Mutating a nanobody against a bacterial ArsR family regulator

The target was a bacterial DNA-binding transcriptional regulator of the ArsR family. The site combined a loop near its N-terminus with several helical segments, offering a nanobody both charged side chains and nonpolar surface.

Target sequence: MARPRREADAEPIDLLLHALGDPTRRRMIERLGQRPHAVSALADLAGITLTAVGQHIRVLEEAGLVTSSKLGRVRSCQLDHGGLKIVEQWLSARRSAWDRRLDALGSVLSGQ

Starting nanobody sequence: QVQLVESGGGLVQAGDSLRLSCAASGRTFSDYPIGWFRQALGKEREFVAVITFSGKFAYYTDSVKGRFTISRDNAKNTVYLQMNSLKPEDTAVYYCARRKTKGINGIFDEEGYAYWGQGTQVTVSS

Backbone model:
Amino acid sequence: MARPRREADAEPIDLLLHALGDPTRRRMIERLGQRPHAVSALADLAGITLTAVGQHIRVLEEAGLVTSSKLGRVRSCQLDHGGLKIVEQWLSARRSAWDRRLDALGSVLSGQ
Amino acid sequence: QVQLVESGGGLVQAGDSLRLSCAASGRTFSDYPIGWFRQALGKEREFVAVITFSGKFAYYTDSVKGRFTISRDNAKNTVYLQMNSLKPEDTAVYYCARRKTKGINGIFDEEGYAYWGQGTQVTVSS
């Protein structure tokens, strides 16, 4: 059952998970991980229109996953490591919680 | 080029509500997150709230969660801070500011903001 989310309860990870929840945007991230690309090249690589890729870029920009800039006469898009760091930190925090549960189990089994 | 003007401050009693507005003149307001900060007498300026450029996501300092709501109207180049259940501890000069970047990275840090308004005084008496 989906619960309505109050604006006051929003977390930065929510925006990042929304941005990464689309297969086209994940493919764009994969390509940008290799090198920066012109916006037109991303549209070609993703097999979508310039308008559609522009919409995806704005979602990724809002999440802090990409930035765009002019390089000469061409608008180029590149990864922004800040957004990826937020996702990594969130995952790391959850792994640390799991590790503490395993440590607690280990103590019980060893009689600690 | 970009100017931000706060309005809506004043003197109110504890428990009252107040709505602040942040109006922008200039361009690209709708492309960036906008935040509210406050500075009480003798204290450092502190983060209050921020809204993403789409208006879909908002983040708040813990002391105002559930009481304050930030919103934006990009057609009017305006951001609002609705402040309910005001407390004497909310007394401060409130500033709006535009982010230097479009994303949420470091969104709570004052150094990531440019184009600060002049501030509007909010005073909450007991």

All structures and binding outcomes here were computed predictions, untested by experiment. Residues are numbered sequentially along each chain, without an antibody numbering scheme. Each variant was made from, and compared with, the best design up to that point, called the parent sequence.

The first variant was Ile51Arg+Lys102Tyr. Ile51, in the nanobody's CDR2 loop, had no consistent target contact, while Lys102, in CDR3, lay near the like charge of target Arg58. The variant ranked far lower, and no reliable complex was predicted. Any relief of charge repulsion may have been outweighed by placing arginine at position 51, which usually faces a nanobody's core.

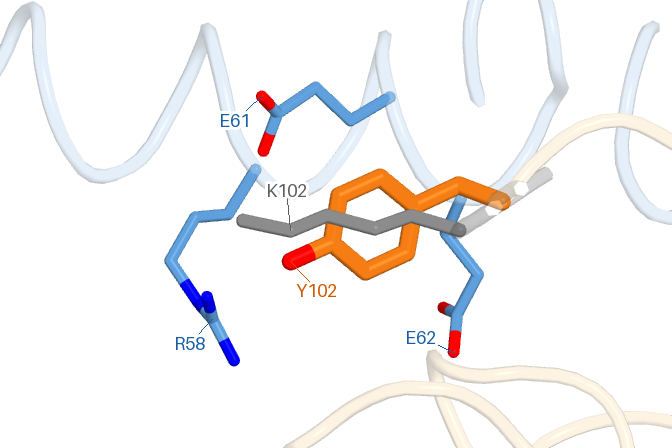
Lys102Tyr is overlaid on the parent's pose near target Arg58, Glu61 and Glu62, with the old side chain gray, the new one orange and target residues blue. These views use one predicted model apiece and draw its polar contacts as dashes; the text follows the consensus of the predictions, so the two can differ.

Ile51Leu+Thr52Ile+Gly55Tyr+Phe57Glu changed CDR2 alone. Thr52 had hydrogen-bonded to target Glu62, Gly55 had grazed the same residue, and Phe57 had rested against target Asp14 and Leu15. Computed binding went down sharply, leaving the binding mode uncertain. Isoleucine lacks threonine's hydroxyl, and glutamate would put negative charge beside target Asp14; either could have contributed.

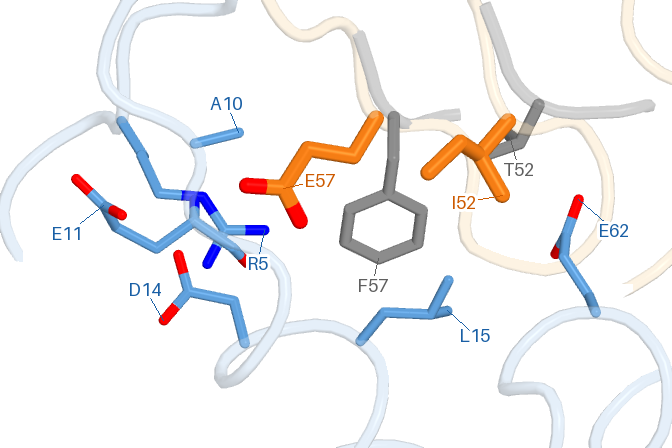
Phe57Glu and Thr52Ile are overlaid on the parent's pose near target Asp14, Leu15 and Glu62.

Ile51Tyr changed only the isoleucine, which made no lasting contact with the target. It ranked far lower and could not be placed reliably. Direct contacts did not explain this, but a bulky ring might have disturbed the packing that supports CDR2.

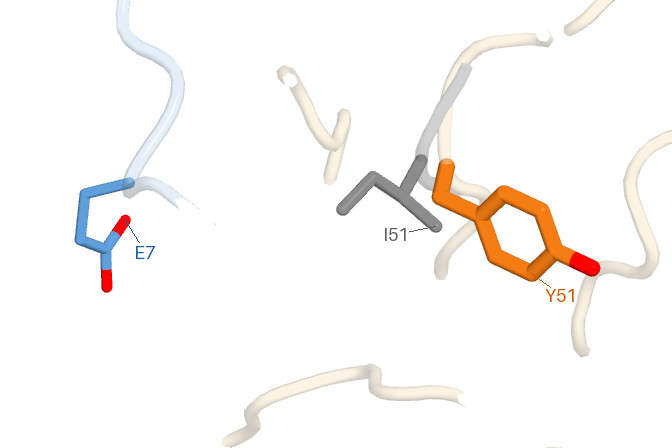
Ile51Tyr is shown with target Glu7.

Ser54Ala replaced a CDR2 serine that hydrogen-bonded to target Glu62 through both its backbone and its side chain. Computed binding fell steeply, and no dependable complex emerged. Because alanine is serine without the hydroxyl, this single mutation suggested that donating a hydrogen bond to the glutamate's carboxylate was an important anchor.

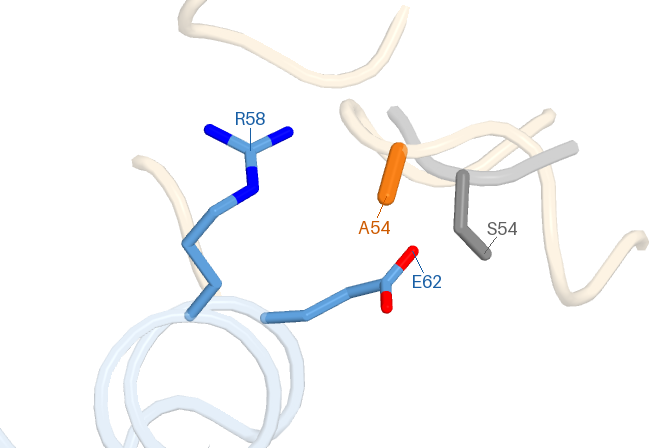
Ser54Ala is shown with target Arg58 and Glu62.

Thr52Lys+Ser54Asp+Ile104Phe+Asn105Leu altered the hydroxyl partners of target Glu62 along with part of CDR3. Ile104 had nestled among target Pro12, Leu15, Leu16, Ala63 and Ile86, and Asn105 had hydrogen-bonded to target Asp80 and the backbone of Gly64 and Gly83. The variant ranked far below the parent sequence, without a trustworthy placement. Aspartate could have repelled target Glu62, and phenylalanine may have crowded the nonpolar patch.

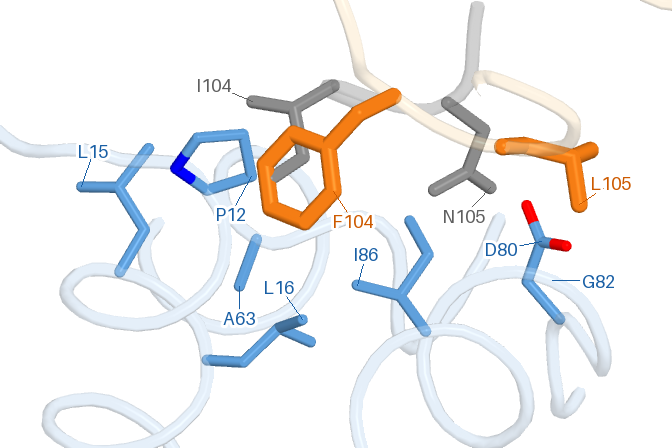
Ile104Phe and Asn105Leu are shown with target Pro12, Leu15, Ala63, Asp80 and Ile86.

Asn105Gln lengthened that same asparagine, which also touched target Gly82, by a methylene group. Computed binding went up, and this became the parent sequence. Gln105 kept the hydrogen bonds to target Gly64 and Asp80, lost the one to Gly83, and reached Ile86. Elsewhere, nanobody Phe57 gained contact with target His18, while Ile104 lost contact with target Ala63. The longer side chain may have helped by covering more nonpolar surface.

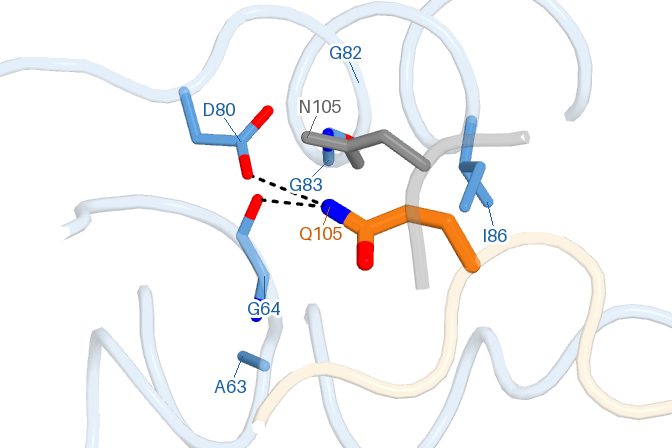
Asn105Gln is shown with target Gly64, Asp80, Gly82, Gly83 and Ile86.

Next came Phe53Glu+Ser54Leu+Tyr59Asn+Gln105Thr. Phe53 had lain against target Arg58 and Glu62, Tyr59 had touched target Pro12, and Ser54 and Gln105 had supplied the hydrogen bonds already described. The ranking dropped a long way, with no convincing complex. Losing the Ser54 hydroxyl had been costly before, and removing aromatic surface probably added to the cost.

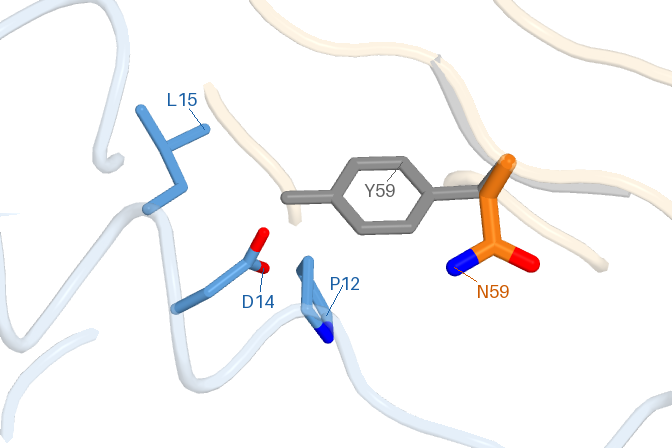
Tyr59Asn is overlaid on the parent's pose near target Pro12, Asp14 and Leu15.

Gly106Arg put a long, charged side chain at a CDR3 position with no regular target contact. Computed binding was essentially unchanged, and the mutation was not kept. The nanobody shifted on the target, but Arg106 found no stable partner either, which probably explained the lack of benefit.

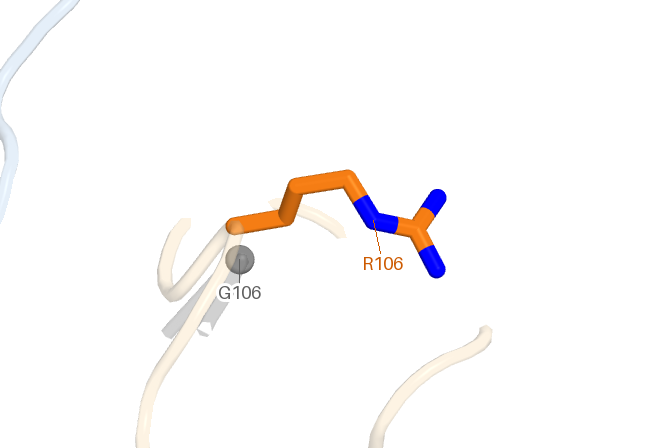
Gly106Arg is shown with no target residue close enough to draw.

Lys56Asn+Tyr59Met replaced a CDR2 lysine with no persistent contact and the tyrosine beside target Pro12. The variant ranked higher, and both mutations were carried forward. Met59 lay along target Ala10, Glu11, Pro12 and Leu15. Backbone hydrogen bonds joined Asn56 to target Glu7 and nanobody Ala58 to target Ala10, while framework residues Tyr60 and Lys65 met target Asp9. Flexible methionine may have let the target's N-terminal loop settle alongside CDR2, although neither mutation was tested alone.

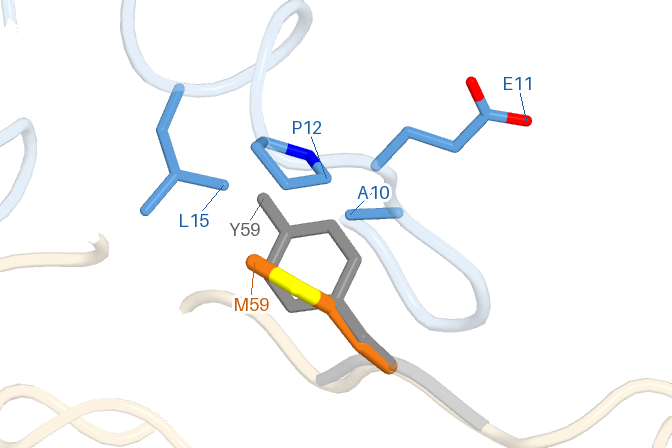
Tyr59Met is shown with target Ala10, Glu11, Pro12 and Leu15, with the old nanobody overlaid on the new pose.

Asp31Met+Thr52Tyr+Asn56Ile+Phe57Tyr reached into CDR1, where Asp31 then only brushed target Arg58. Thr52 and Asn56 had bonded to target Glu62 and Glu7, respectively, and Phe57 had contacted target Glu7, Ala10, Leu15 and His18. Computed binding went down greatly, and the complex was poorly defined. One plausible cause was that tyrosine at position 52 held its hydroxyl too far out to replace threonine's.

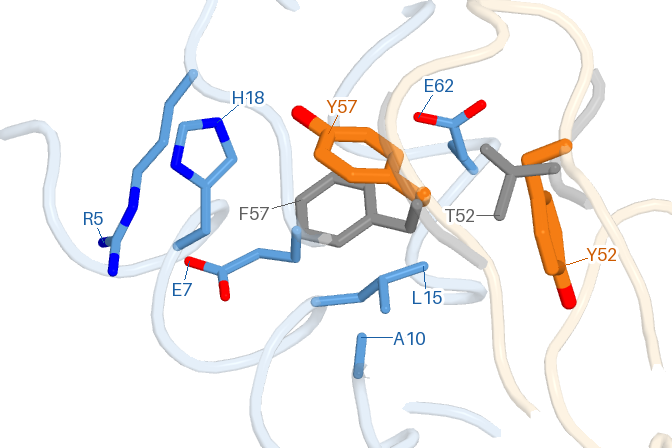
Phe57Tyr and Thr52Tyr are overlaid on the parent's pose near target Glu7, Ala10, Leu15, His18 and Glu62.

Asn56Trp placed a large ring on the residue whose backbone paired with target Glu7. It ranked far lower. Trp56 touched target Ala2, Arg3 and His18 instead, while nanobody Thr52 lost its hydrogen bond to target Glu62, Phe53 lost contact with that glutamate, and Tyr60 left target Asp9. The tryptophan apparently gained its contacts at the expense of more valuable ones.

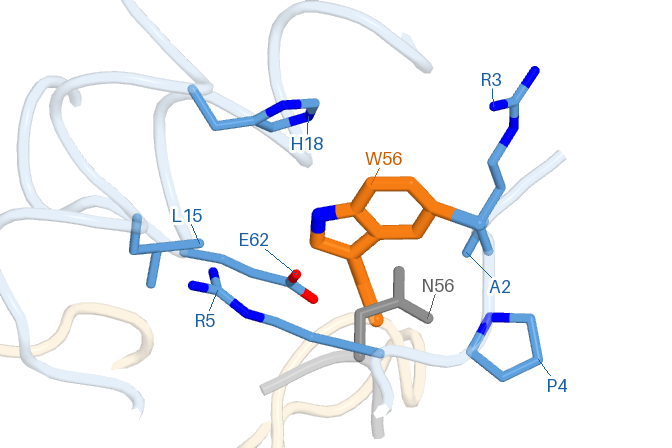
Asn56Trp is shown with target Ala2, Arg3, His18 and Glu62.

Phe57Tyr+Ile104Pro+Gln105Val+Phe108Tyr changed the CDR2 ring beside target Leu15 and His18 together with three CDR3 residues. Ile104 had contacted target Pro12, Leu16, Ala63 and Ile86, Gln105 had bonded to target Gly64 and Asp80, and Phe108 had leaned on target Pro12. Computed binding rose, and all four mutations entered the parent sequence. Tyr57 met target Ala10, Asp14 and Leu15, Pro104 fitted against target Pro12, Ala63 and Ile86, and Val105 covered target Gly82 and Ile86. Tyr108 stayed on target Pro12, and nanobody Lys102 gained a salt bridge to target Glu61. Proline and valine restrict backbone motion, so they may have held CDR3 in a shape that repaid the lost hydrogen bonds, but no single mutation could be credited.

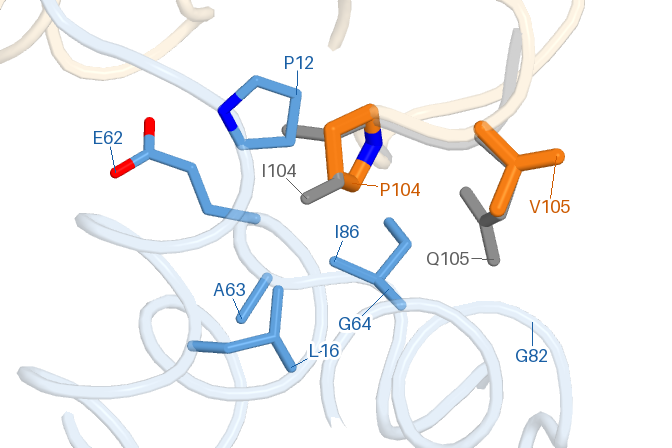
Ile104Pro and Gln105Val are shown with target Pro12, Ala63, Gly64, Gly82 and Ile86.

Tyr57Asn+Ala58Gly replaced the ring over target Ala10, Asp14 and Leu15, and the alanine whose backbone bonded to target Ala10. This pair ranked much lower, with no reliable docking. Asparagine offers little nonpolar surface, and glycine, though capable of the same backbone bond, may have loosened the strand.

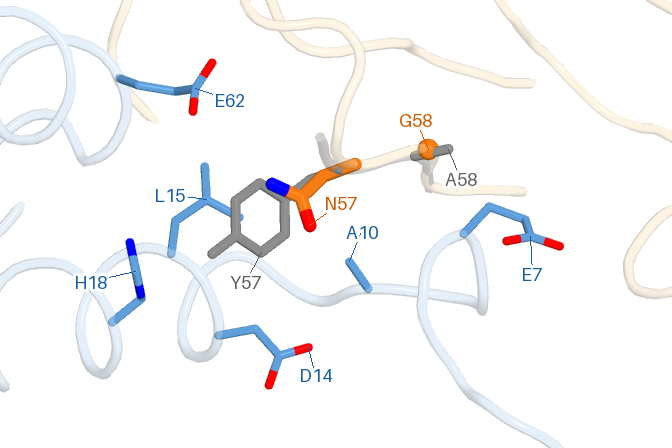
Tyr57Asn and Ala58Gly are overlaid on the parent's pose near target Ala10, Asp14 and Leu15.

Thr52Lys+Phe53Lys+Gly103Gln+Pro104His changed both loops around target Glu62. Thr52 had bonded to it, Phe53 had covered it, Gly103 had skimmed it, and Pro104 had occupied the adjacent nonpolar patch. A large fall in computed binding followed, and the placement became uncertain. Lysines might seem suited to an acidic surface, but charge probably could not substitute for close fit, and the larger CDR3 residues may have lacked room.

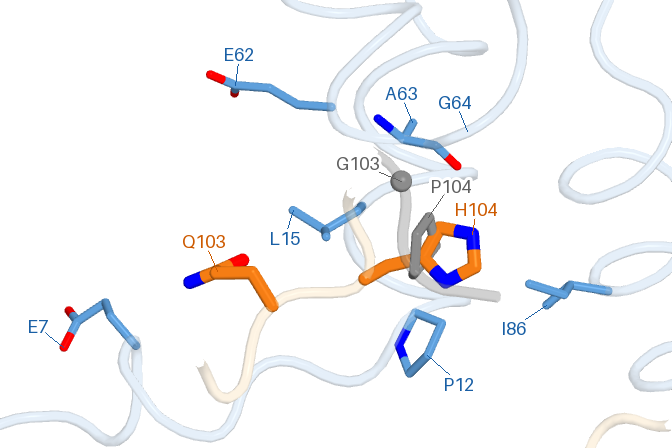
Pro104His and Gly103Gln are shown with target Pro12, Glu62, Ala63, Gly64 and Ile86.

Phe53Leu exchanged the ring spanning target Arg58, Glu61 and Glu62 for a smaller hydrophobic side chain. The variant ranked far lower. Leu53 reached only target Glu62, suggesting that a broad, flat ring was better able to cover the carbon-rich stems of these charged residues.

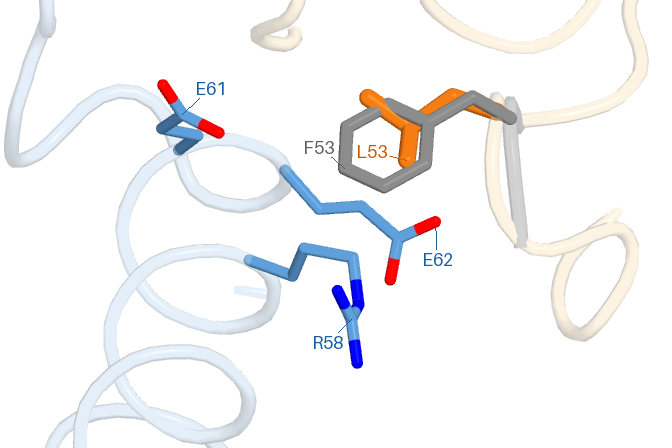
Phe53Leu is shown with target Arg58, Glu61 and Glu62.

Tyr108Ile swapped the ring resting on target Pro12 for a branched side chain. Computed binding went down. Ile108 made no sustained contact, although nanobody Tyr60 picked up target Ala8. Aromatic faces stack well against proline, and isoleucine probably lacked the shape and reach to do likewise.

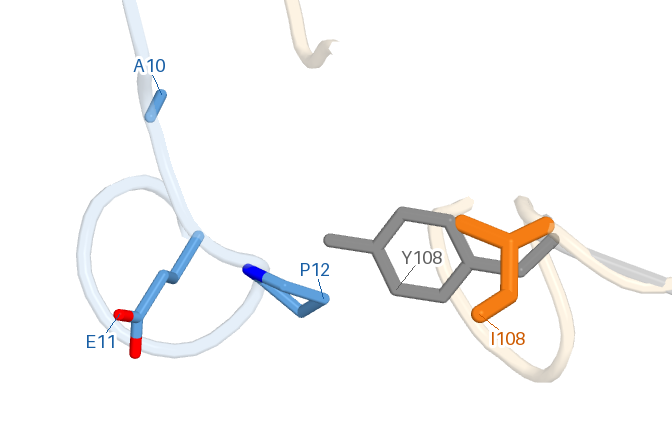
Tyr108Ile is shown with target Ala10, Glu11 and Pro12.

Tyr108Asp replaced the same partner of target Pro12 with a short acid. It ranked far below the parent sequence. Asp108 had no consistent contact, and nanobody Pro104 lost its hold on target Ile86. Beyond removing the ring, placing negative charge near the target's acidic loop may have unsettled CDR3.

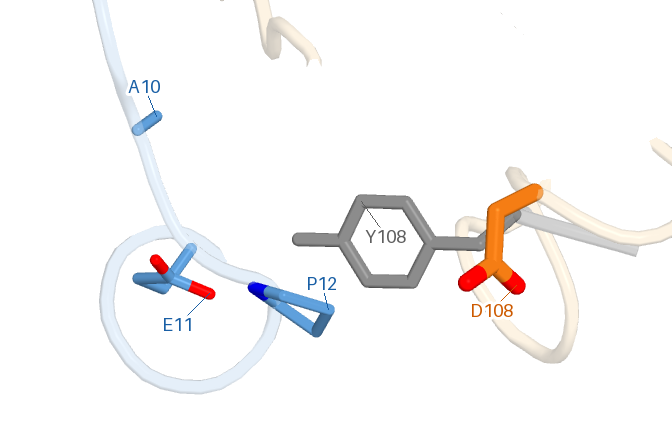
Tyr108Asp is shown with target Ala10, Glu11 and Pro12.

Tyr57Leu+Pro104Ser+Val105Leu+Tyr108Lys altered the residues covering target Leu15, Pro12, Ile86 and their neighbours. Computed binding dropped heavily, and the nanobody moved. Leu57 retained target Ala10 and Leu15, Ser104 hydrogen-bonded to the backbone of target Glu62, Leu105 lay against target Gly64, Gly82 and Gly83, and Lys108 had no steady partner. Nanobody Ala58, Met59 and Lys65 lost contacts with the target's N-terminal loop. The new polar bonds apparently could not repay the lost packing.

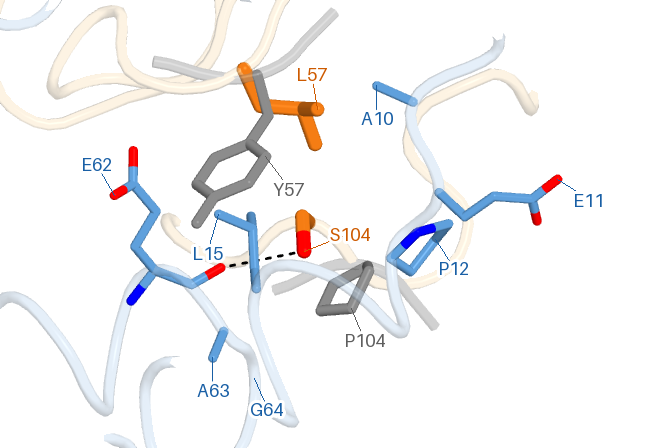
Tyr57Leu and Pro104Ser are shown with target Ala10, Pro12, Leu15, Glu62 and Ala63.

The best design overall was therefore Lys56Asn+Phe57Tyr+Tyr59Met+Ile104Pro+Asn105Val+Phe108Tyr, written relative to the starting nanobody. It ranked far higher than the start, and its interface was predicted with confidence.

Final nanobody sequence: QVQLVESGGGLVQAGDSLRLSCAASGRTFSDYPIGWFRQALGKEREFVAVITFSGNYAMYTDSVKGRFTISRDNAKNTVYLQMNSLKPEDTAVYYCARRKTKGPVGIYDEEGYAYWGQGTQVTVSS

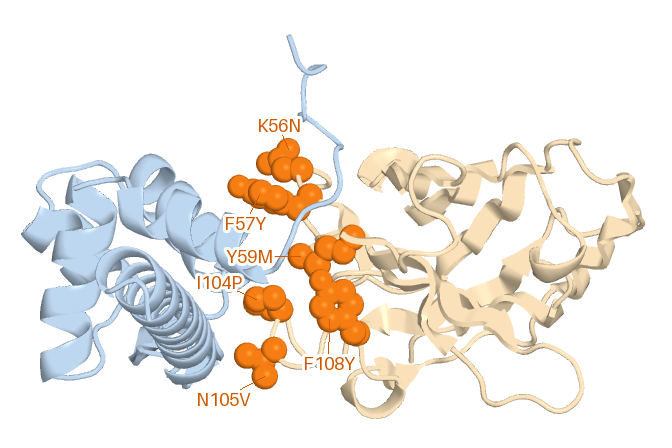
The final complex is shown with the target pale blue, the nanobody pale orange and side chains that differ from the start as orange spheres.

Against this target, the predictions favored small hydroxyl residues at binder positions 52 and 54 to hydrogen-bond with target Glu62, and aromatic rings at 53 and 108 to cover the target's charged helix face and Pro12, respectively. Single mutations supported these choices at 53, 54 and 108. Nearby, binder Asp31 and Lys102 supplied opposite charges for target Arg58 and Glu61.

Evidence mostly from combined mutations favored compact nonpolar residues at binder positions 104 and 105 against target Ile86, an aromatic residue at 57 beside target Leu15, and asparagine at 56 with methionine at 59. The target's N-terminal loop was held by binder Met59, the Ala58 backbone, Tyr60 and Lys65. The predictions disfavored large side chains at binder positions 51 and 56, replacing the interface rings with smaller or charged groups, and gaining peripheral contacts at the cost of the hydrogen bonds to target Glu62.